Interviewer: The target is the minor capsid protein from Coriobacteriia, with this sequence: MPAAVTVDLTKLIKRFSAKELEAKQVKFAMSVAEDMNAFTPEDTKRMHNSMQAASDFRQGFVIWDADYAAYVRDLPDSSIKHGKNPRAKADWPKAAKEAHGEDWERLAVDLLTEGA

The starting minibinder is: MEFRVDLLAAVLRFLALNPDDPFARRVRRRAGDELYFRLVERAFELFPDDERLRRGKRRHDELERERRRRAR

Folding the sequences together gives this model.
């Protein structure tokens, strides 16, 4: 069961089963992770595969587990190559939040207001 | 490298930042003011370093004081 905040909200909107809430949490975390991946450095396929393999979307952990990912995140943006991905950023999660943060908030609400 | 992405925390953040949205109005209607403002305050607790929420908290506190003074 996710954090205690779950109980208060679900009672006010709709009583979801634990399985229903887990599925919605997975959808949310995966959507955010995919938006973040649009900003990863040029080896985007490798980074995408790392994220898919390492993450625990049920628990809300989006993870890049490649040594390369950790190294690239600490580089200055001027060092990032843009040949394959013109949107690539060293701090790609922050870049995605700046571009999509409000979309993520709306998605979260939409997931809780869908029919179960 | 990891990031926390929690659906229900994001919904609480939405409530605190968008009090006029139809979803937020529905939640407030169902909960009543007392519980609703506790949910909004929970968002302030969950994201203490969020600049938008800190601005929202100040405005929230001001409006709550005005509402109580006016007594409907």
């Amino acid at each position: 069961m996710p954090a205690a905040v779950t109980v208060d909200l679900t009672k006010l909107i709709k009583r979801f089963s634990a399985k229903e809430l887990e599925a919605k949490q997975v959808k949310f975390a995966m959507s955010v992770a995919e938006d973040m991946n649009a900003f990863t450095p040029e080896d985007t396929k490798r980074m995408h595969n790392s994220m898919q393999a390492a993450s625990d979307f049920r628990q809300g952990f989006v993870i890049w587990d490649a040594d390369y990912a950790a190294y690239v995140r600490d580089l200055p943006d001027s060092s990032i190559k843009h040949g394959k991905n013109p949107r690539a950023k060293a701090d790609w999660p922050k870049a995605a939040k700046e571009a999509h943060g409000e979309d993520w908030e709306r998605l979260a609400v939409d997931l809780l207001t869908e029919g179960a | 490298m990891e990031f926390r992405v929690d659906l229900l925390a994001a919904v609480l953040r939405f409530l605190a930042l968008n009090p006029d949205d139809p979803f937020a109005r529905r939640v407030r209607r169902r909960a009543g003011d007392e519980l609703y403002f506790r949910l909004v305050e929970r968002a302030f607790e969950l994201f203490p370093d969020d600049e938008r929420l800190r601005r929202g908290k100040r405005r929230h506190d001001e409006l709550e004081r005005e509402r109580r003074r006016r007594a409907r």

Designer: The structures and binding outcomes here are all predictions, with no measured affinities behind them.

Interviewer: The first step is L39→M, in the binder's third helix, where leucine only grazes target D8, L9 and L12. What happens?

Designer: Predicted binding stays about the same. Methionine lies against target V5, D8 and L9, while binder L8 loses target L9, so gain and loss may cancel. The starting design remains the template, the best so far, on which each step builds.

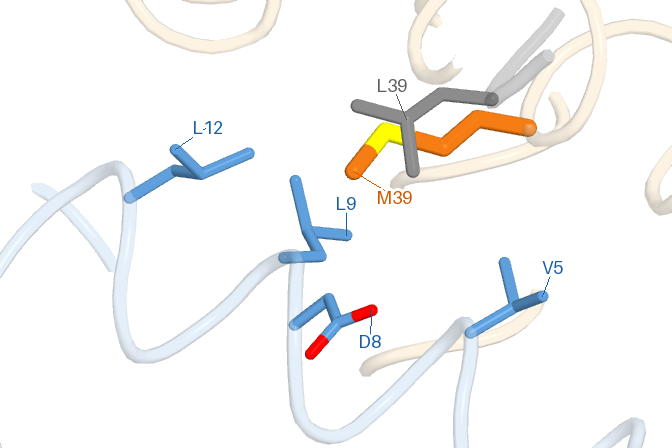
L39→M beside target V5, D8, L9 and L12, with the old side chain gray, the new one orange and target residues blue. In every panel, a dashed line is a polar contact in that particular model; only those that persist from model to model count as bonds in the text.

Interviewer: Next come F3→L, L8→E, F14→A and L35→S. Strand residue F3 touches target M36, W64 and P93. In the binder's helices, L8 meets target T6, L9 and L112, F14 meets E105, R106 and V109, and L35 meets L12.

Designer: This design is predicted to bind better and becomes the template. L3 keeps phenylalanine's partners and the backbone hydrogen bond to target V62. The other new residues make little or no contact, but binder L7 gains target L112, and binder L39 gains V7 and L9. Less bulk may let the helices settle, though no single replacement can take the credit.

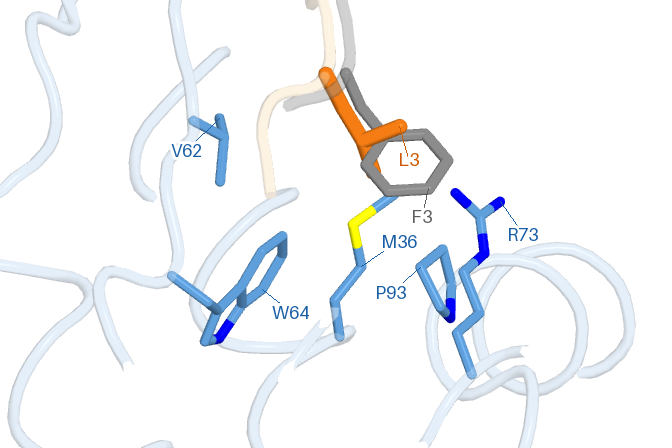
F3→L among target M36, V62, W64 and P93.

Interviewer: What about F23→Y, in the second helix? Phenylalanine rests against target I13, V109 and T113.

Designer: The prediction is worse binding. Tyrosine keeps V109 and T113 but leaves I13, and binder L39 loses target V7. In this template, the added hydroxyl may sit poorly in a largely nonpolar spot.

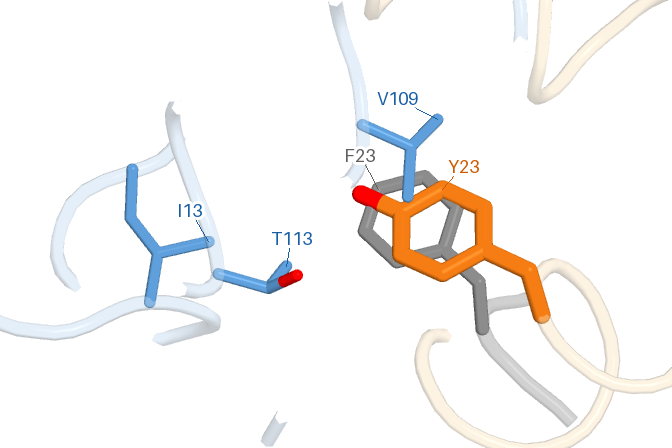
F23→Y near target I13, V109 and T113.

Interviewer: And F23→N, at that same spot?

Designer: It too is predicted to bind worse. Asparagine holds only target V109. It is probably too small and polar to cover what the ring covers, and new contacts elsewhere with target V5 and V7 don't compensate.

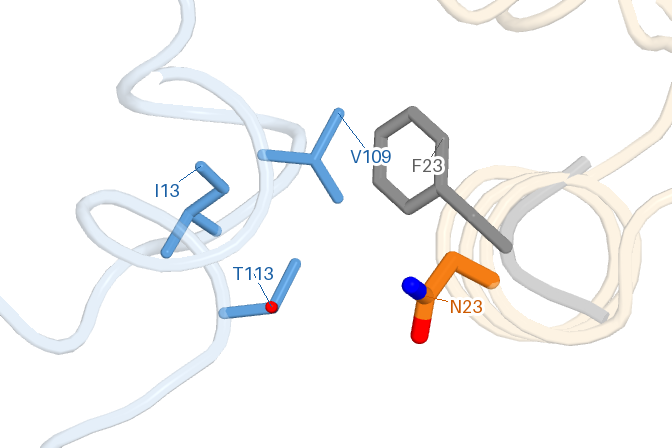
F23→N with target I13, V109 and T113.

Interviewer: Suppose F23→Y comes with R30→L. Binder R30, also in the second helix, touches target I13 and hydrogen-bonds to the backbone of L12 and I13.

Designer: The pair is predicted to bind worse. Tyrosine shifts to target R106, V109 and D110, and leucine to T113 and A116. Both positions let go of I13 and arginine's hydrogen bonds disappear, which may explain the loss.

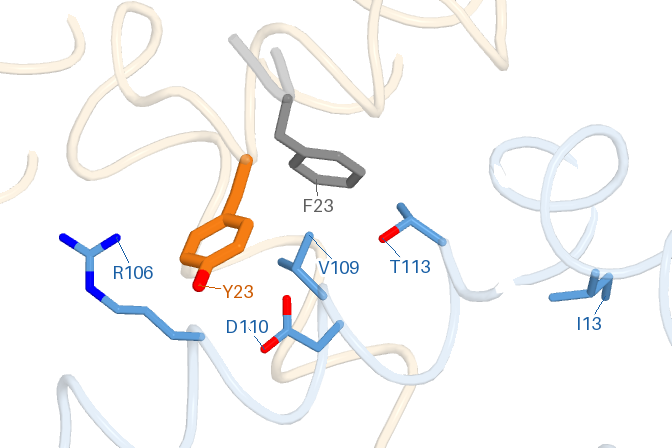
F23→Y amid target I13, R106, V109, D110 and T113.

Interviewer: How about L3→Y with F23→R? Binder L3 touches target M36, W64 and P93, and F23 still has I13, V109 and T113.

Designer: Binding is predicted to be worse. Y3 hydrogen-bonds to target R73 but loses W64. R23 forms a salt bridge with target D110 and bonds to the R106 backbone, giving up I13 and T113. The polar gains apparently don't repay the lost packing, though either replacement could be responsible.

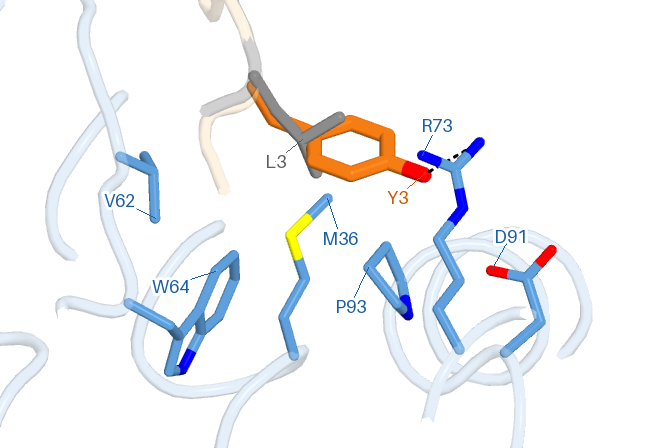
L3→Y beside target M36, W64, R73 and P93.

Interviewer: Now E2→Q and L7→V. Strand residue E2 touches target F61 and I63. L7, in the first helix, nestles among target K24, Q25, F28, A108, L111 and L112.

Designer: This variant is predicted to bind worse. Glutamine keeps glutamate's partners, whereas valine no longer reaches K24 or L111. An underfilled pocket is the likelier cause, but the two replacements aren't separated.

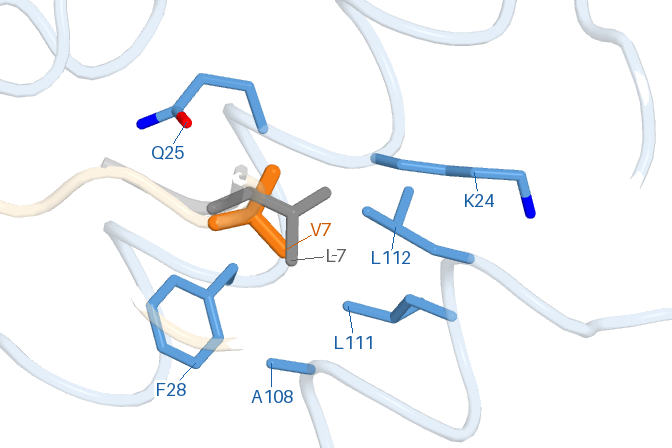
L7→V among target K24, Q25, F28, A108, L111 and L112.

Interviewer: Take R4→I, A9→D, A14→G and R42→P. Strand residue R4 touches target P2 and F61 and bonds to the Q59 backbone. Helical A9 only brushes target V5, A14 brushes E105 and V109, and R42 brushes V7.

Designer: Predicted binding is far worse, and the binder can't be placed reliably, so there are no contacts to read. Glycine and proline both tend to destabilize helices, which may undermine the fold, but the cause is uncertain.

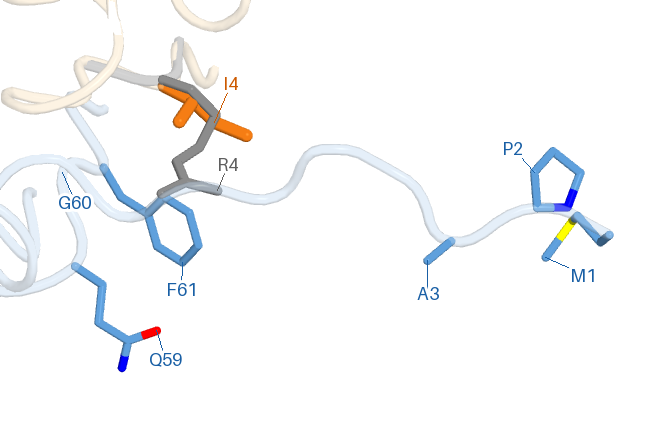
The site of R4→I, near target P2, Q59 and F61.

Interviewer: What does L7→M do alone, in the pocket running from target K24 and F28 to L112?

Designer: It is predicted to bind far worse. Methionine keeps all of leucine's partners and the backbone bond to target Q25, so the contacts don't explain it. Perhaps the pocket needs leucine's particular shape.

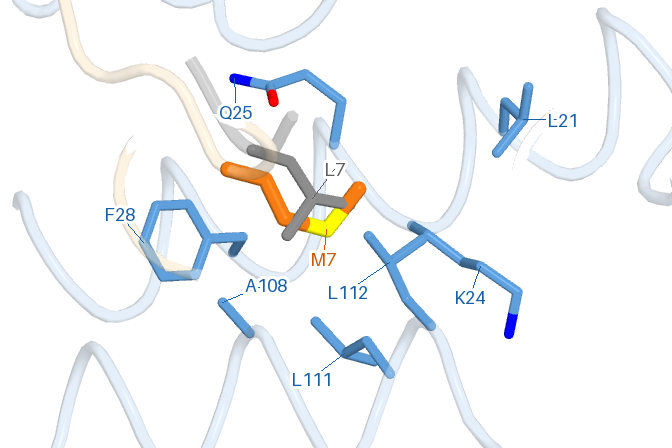
L7→M among target K24, Q25, F28, A108, L111 and L112.

Interviewer: And R4→Q alone, where arginine meets target P2, F61 and the Q59 backbone?

Designer: There is little change in predicted binding, so the template stays. Glutamine loses P2 but preserves the F61 contact and the Q59 hydrogen bond, suggesting that the positive charge is dispensable.

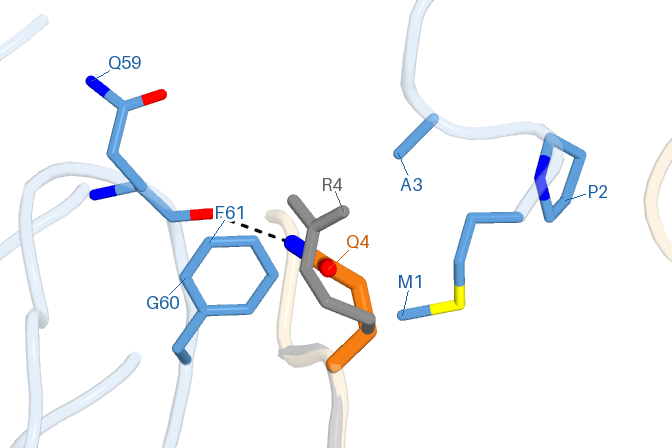
R4→Q next to target P2, Q59 and F61.

Interviewer: Then R26→K, in the second helix, where arginine just skims target I13 and T113?

Designer: The two are predicted to bind about equally, and the template is unchanged. Lysine finds no lasting partner, but arginine offers little to lose in this pose.

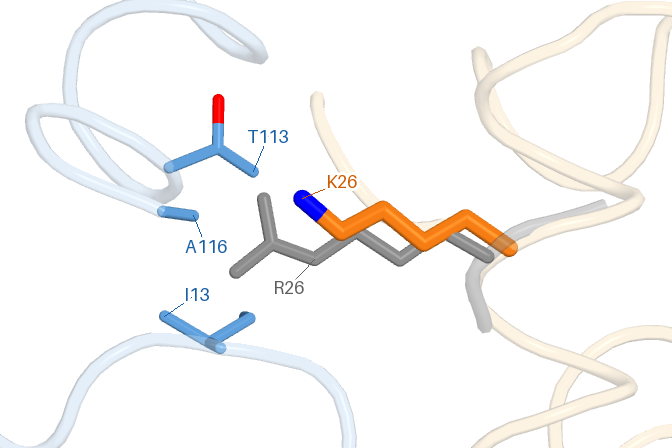
R26→K near target I13, T113 and A116.

Interviewer: What if F23→Y and L39→M are combined? F23 touches target I13, V109 and T113, and L39 touches V7, L9 and L12.

Designer: Together they are predicted to bind better, and both enter the template. Tyrosine now lies along target E105, R106 and V109, while methionine keeps L9. Binder N18 gains a hydrogen bond to target E105, and binder V11 and A14 gain V109 and E105. Neither replacement helps alone, so the benefit probably comes from a joint repositioning against that target helix.

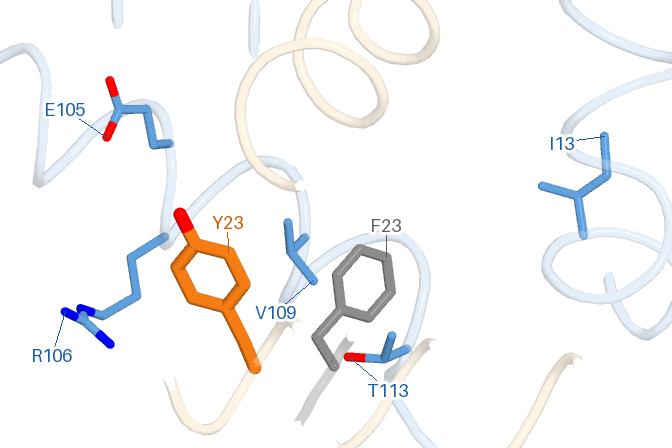
F23→Y with target I13, E105, R106, V109 and T113.

Interviewer: Consider V5→R, E8→P, D21→E and R42→L. Binder V5 sits among target F28, A29, V32 and V62, its backbone bonded to Q25 and G60. E8 touches target L9, loop residue D21 pairs with R106, and R42 pairs with D8.

Designer: The result is far worse predicted binding, with no trustworthy model of the complex. Arginine would put a large charged group in a nonpolar pocket, and proline could distort the first helix. Either is plausible, and the other replacements may contribute.

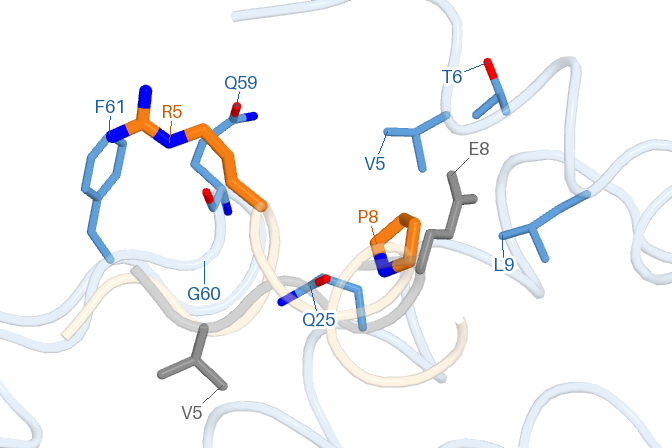
V5→R and E8→P, overlaid on the template's pose, near target L9, Q25, G60 and F61.

Interviewer: How do N18→Q and R26→K fare? Loop residue N18 hydrogen-bonds to target E105, and R26 now has a salt bridge to target D110.

Designer: They are predicted to bind worse. Both links vanish, as do binder D21's salt bridge to target R106 and binder R30's bond to the T113 backbone. This polar network seems to depend on exact geometry. Lysine may cost more now that R26 has a partner, though N18→Q could be the cause.

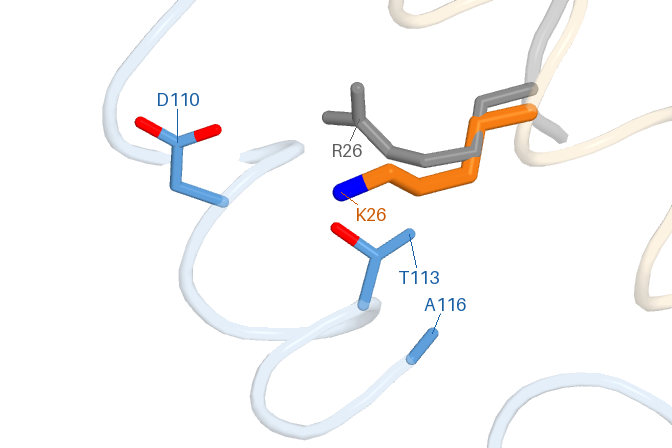
R26→K beside target D110, T113 and A116.

Interviewer: What about M1→L with L46→M? Binder M1 touches target W64, R73 and W92, with a backbone bond to W64. L46, in the third helix, touches target V5.

Designer: That pair is predicted to bind far worse. L1 keeps methionine's contacts, but M46 leaves V5, and the binder's links from N18 to E105 and from R26 to D110 break. A shifted pose may be involved, though neither replacement can be singled out.

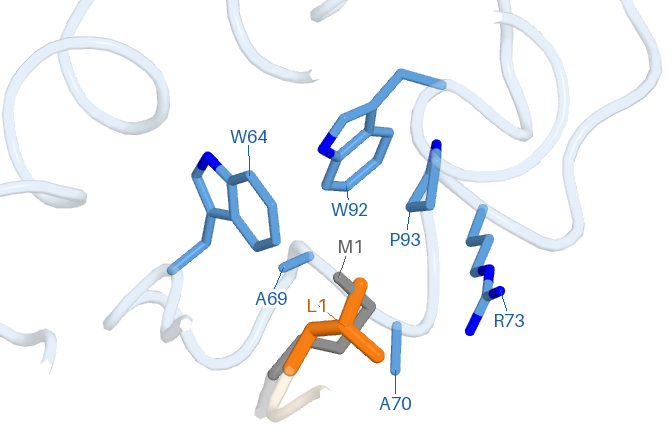
M1→L among target W64, R73 and W92.

Interviewer: And R30→I? Arginine touches target A116, bonds to the T113 backbone and lies near target R15.

Designer: Better binding is predicted, and I30 joins the template. Isoleucine settles against target L12, T113 and A116, while binder R26 gains a hydrogen bond to T113 and binder A31 reaches target K11. Relieving repulsion from R15 and covering a nonpolar patch probably both help. The earlier leucine here came with F23→Y, in a template where arginine had different partners.

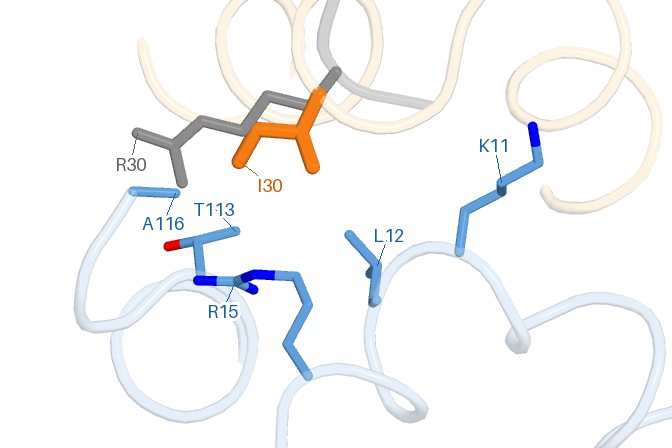
R30→I near target L12, R15, T113 and A116.

Interviewer: Now L7→I, I30→E, A31→I and R42→M. L7 fills its pocket by target F28, I30 covers target L12, T113 and A116, A31 touches K11, and R42 touches V5.

Designer: This set is predicted to bind far worse. I7 and I31 keep the old partners, and M42 only brushes target D8. E30 trades its packing for a salt bridge with target R15, and binder L17 and N18 lose E105. The uncovered patch or the altered shape at position 7 could be responsible.

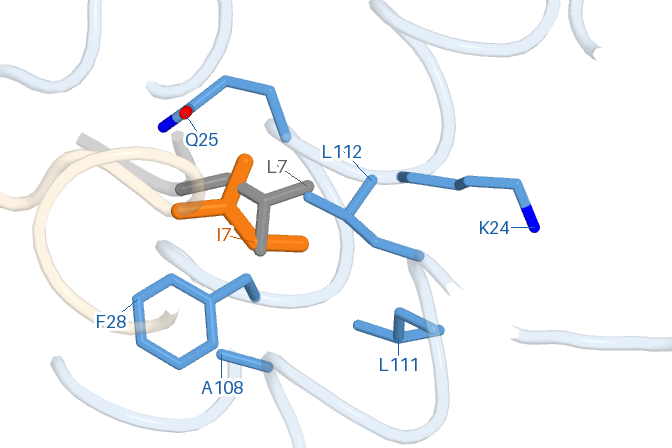
L7→I among target K24, Q25, F28, A108, L111 and L112.

Interviewer: Which design comes out best overall?

Designer: The one carrying F3→L, L8→E, F14→A, F23→Y, R30→I, L35→S and L39→M. It is predicted to bind far better than the start, with a confidently modelled interface. Its sequence is: MELRVDLEAAVLRALALNPDDPYARRVRRIAGDESYFRMVERAFELFPDDERLRRGKRRHDELERERRRRAR

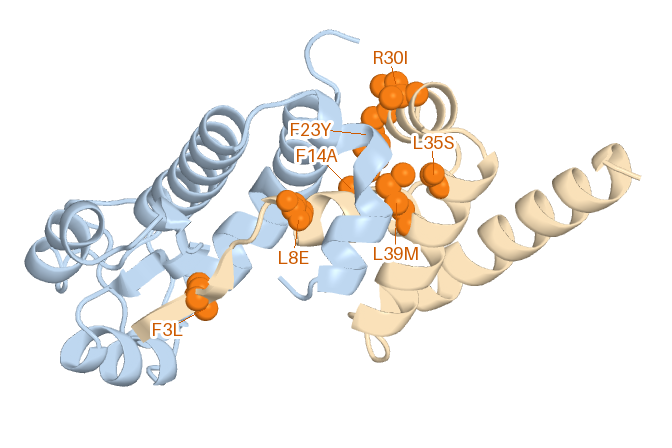
The final complex, with the target pale blue, the binder pale orange and side chains that differ from the start as orange spheres.

Interviewer: So what does this target want from a binder?

Designer: The predictions favor a short strand whose backbone pairs with target G60, V62 and W64, carrying nonpolar side chains like the binder's M1, L3 and V5. Position 4 accepts arginine or glutamine. Position 7 favors leucine in the pocket by target F28 and L112, since every variant replacing it fares worse.

Along the target helix from E105 to T113, they favor an aromatic ring at binder position 23, with tyrosine helping only alongside M39. Around it, binder N18, D21 and R26 supply polar partners for target E105, R106 and D110. Position 30 favors nonpolar isoleucine over a positive charge beside target R15.

They argue against trading nonpolar packing for salt bridges and, less certainly, against glycine or proline in the helices or a charge at position 5. Even a conservative replacement that keeps every contact can lower predicted binding sharply.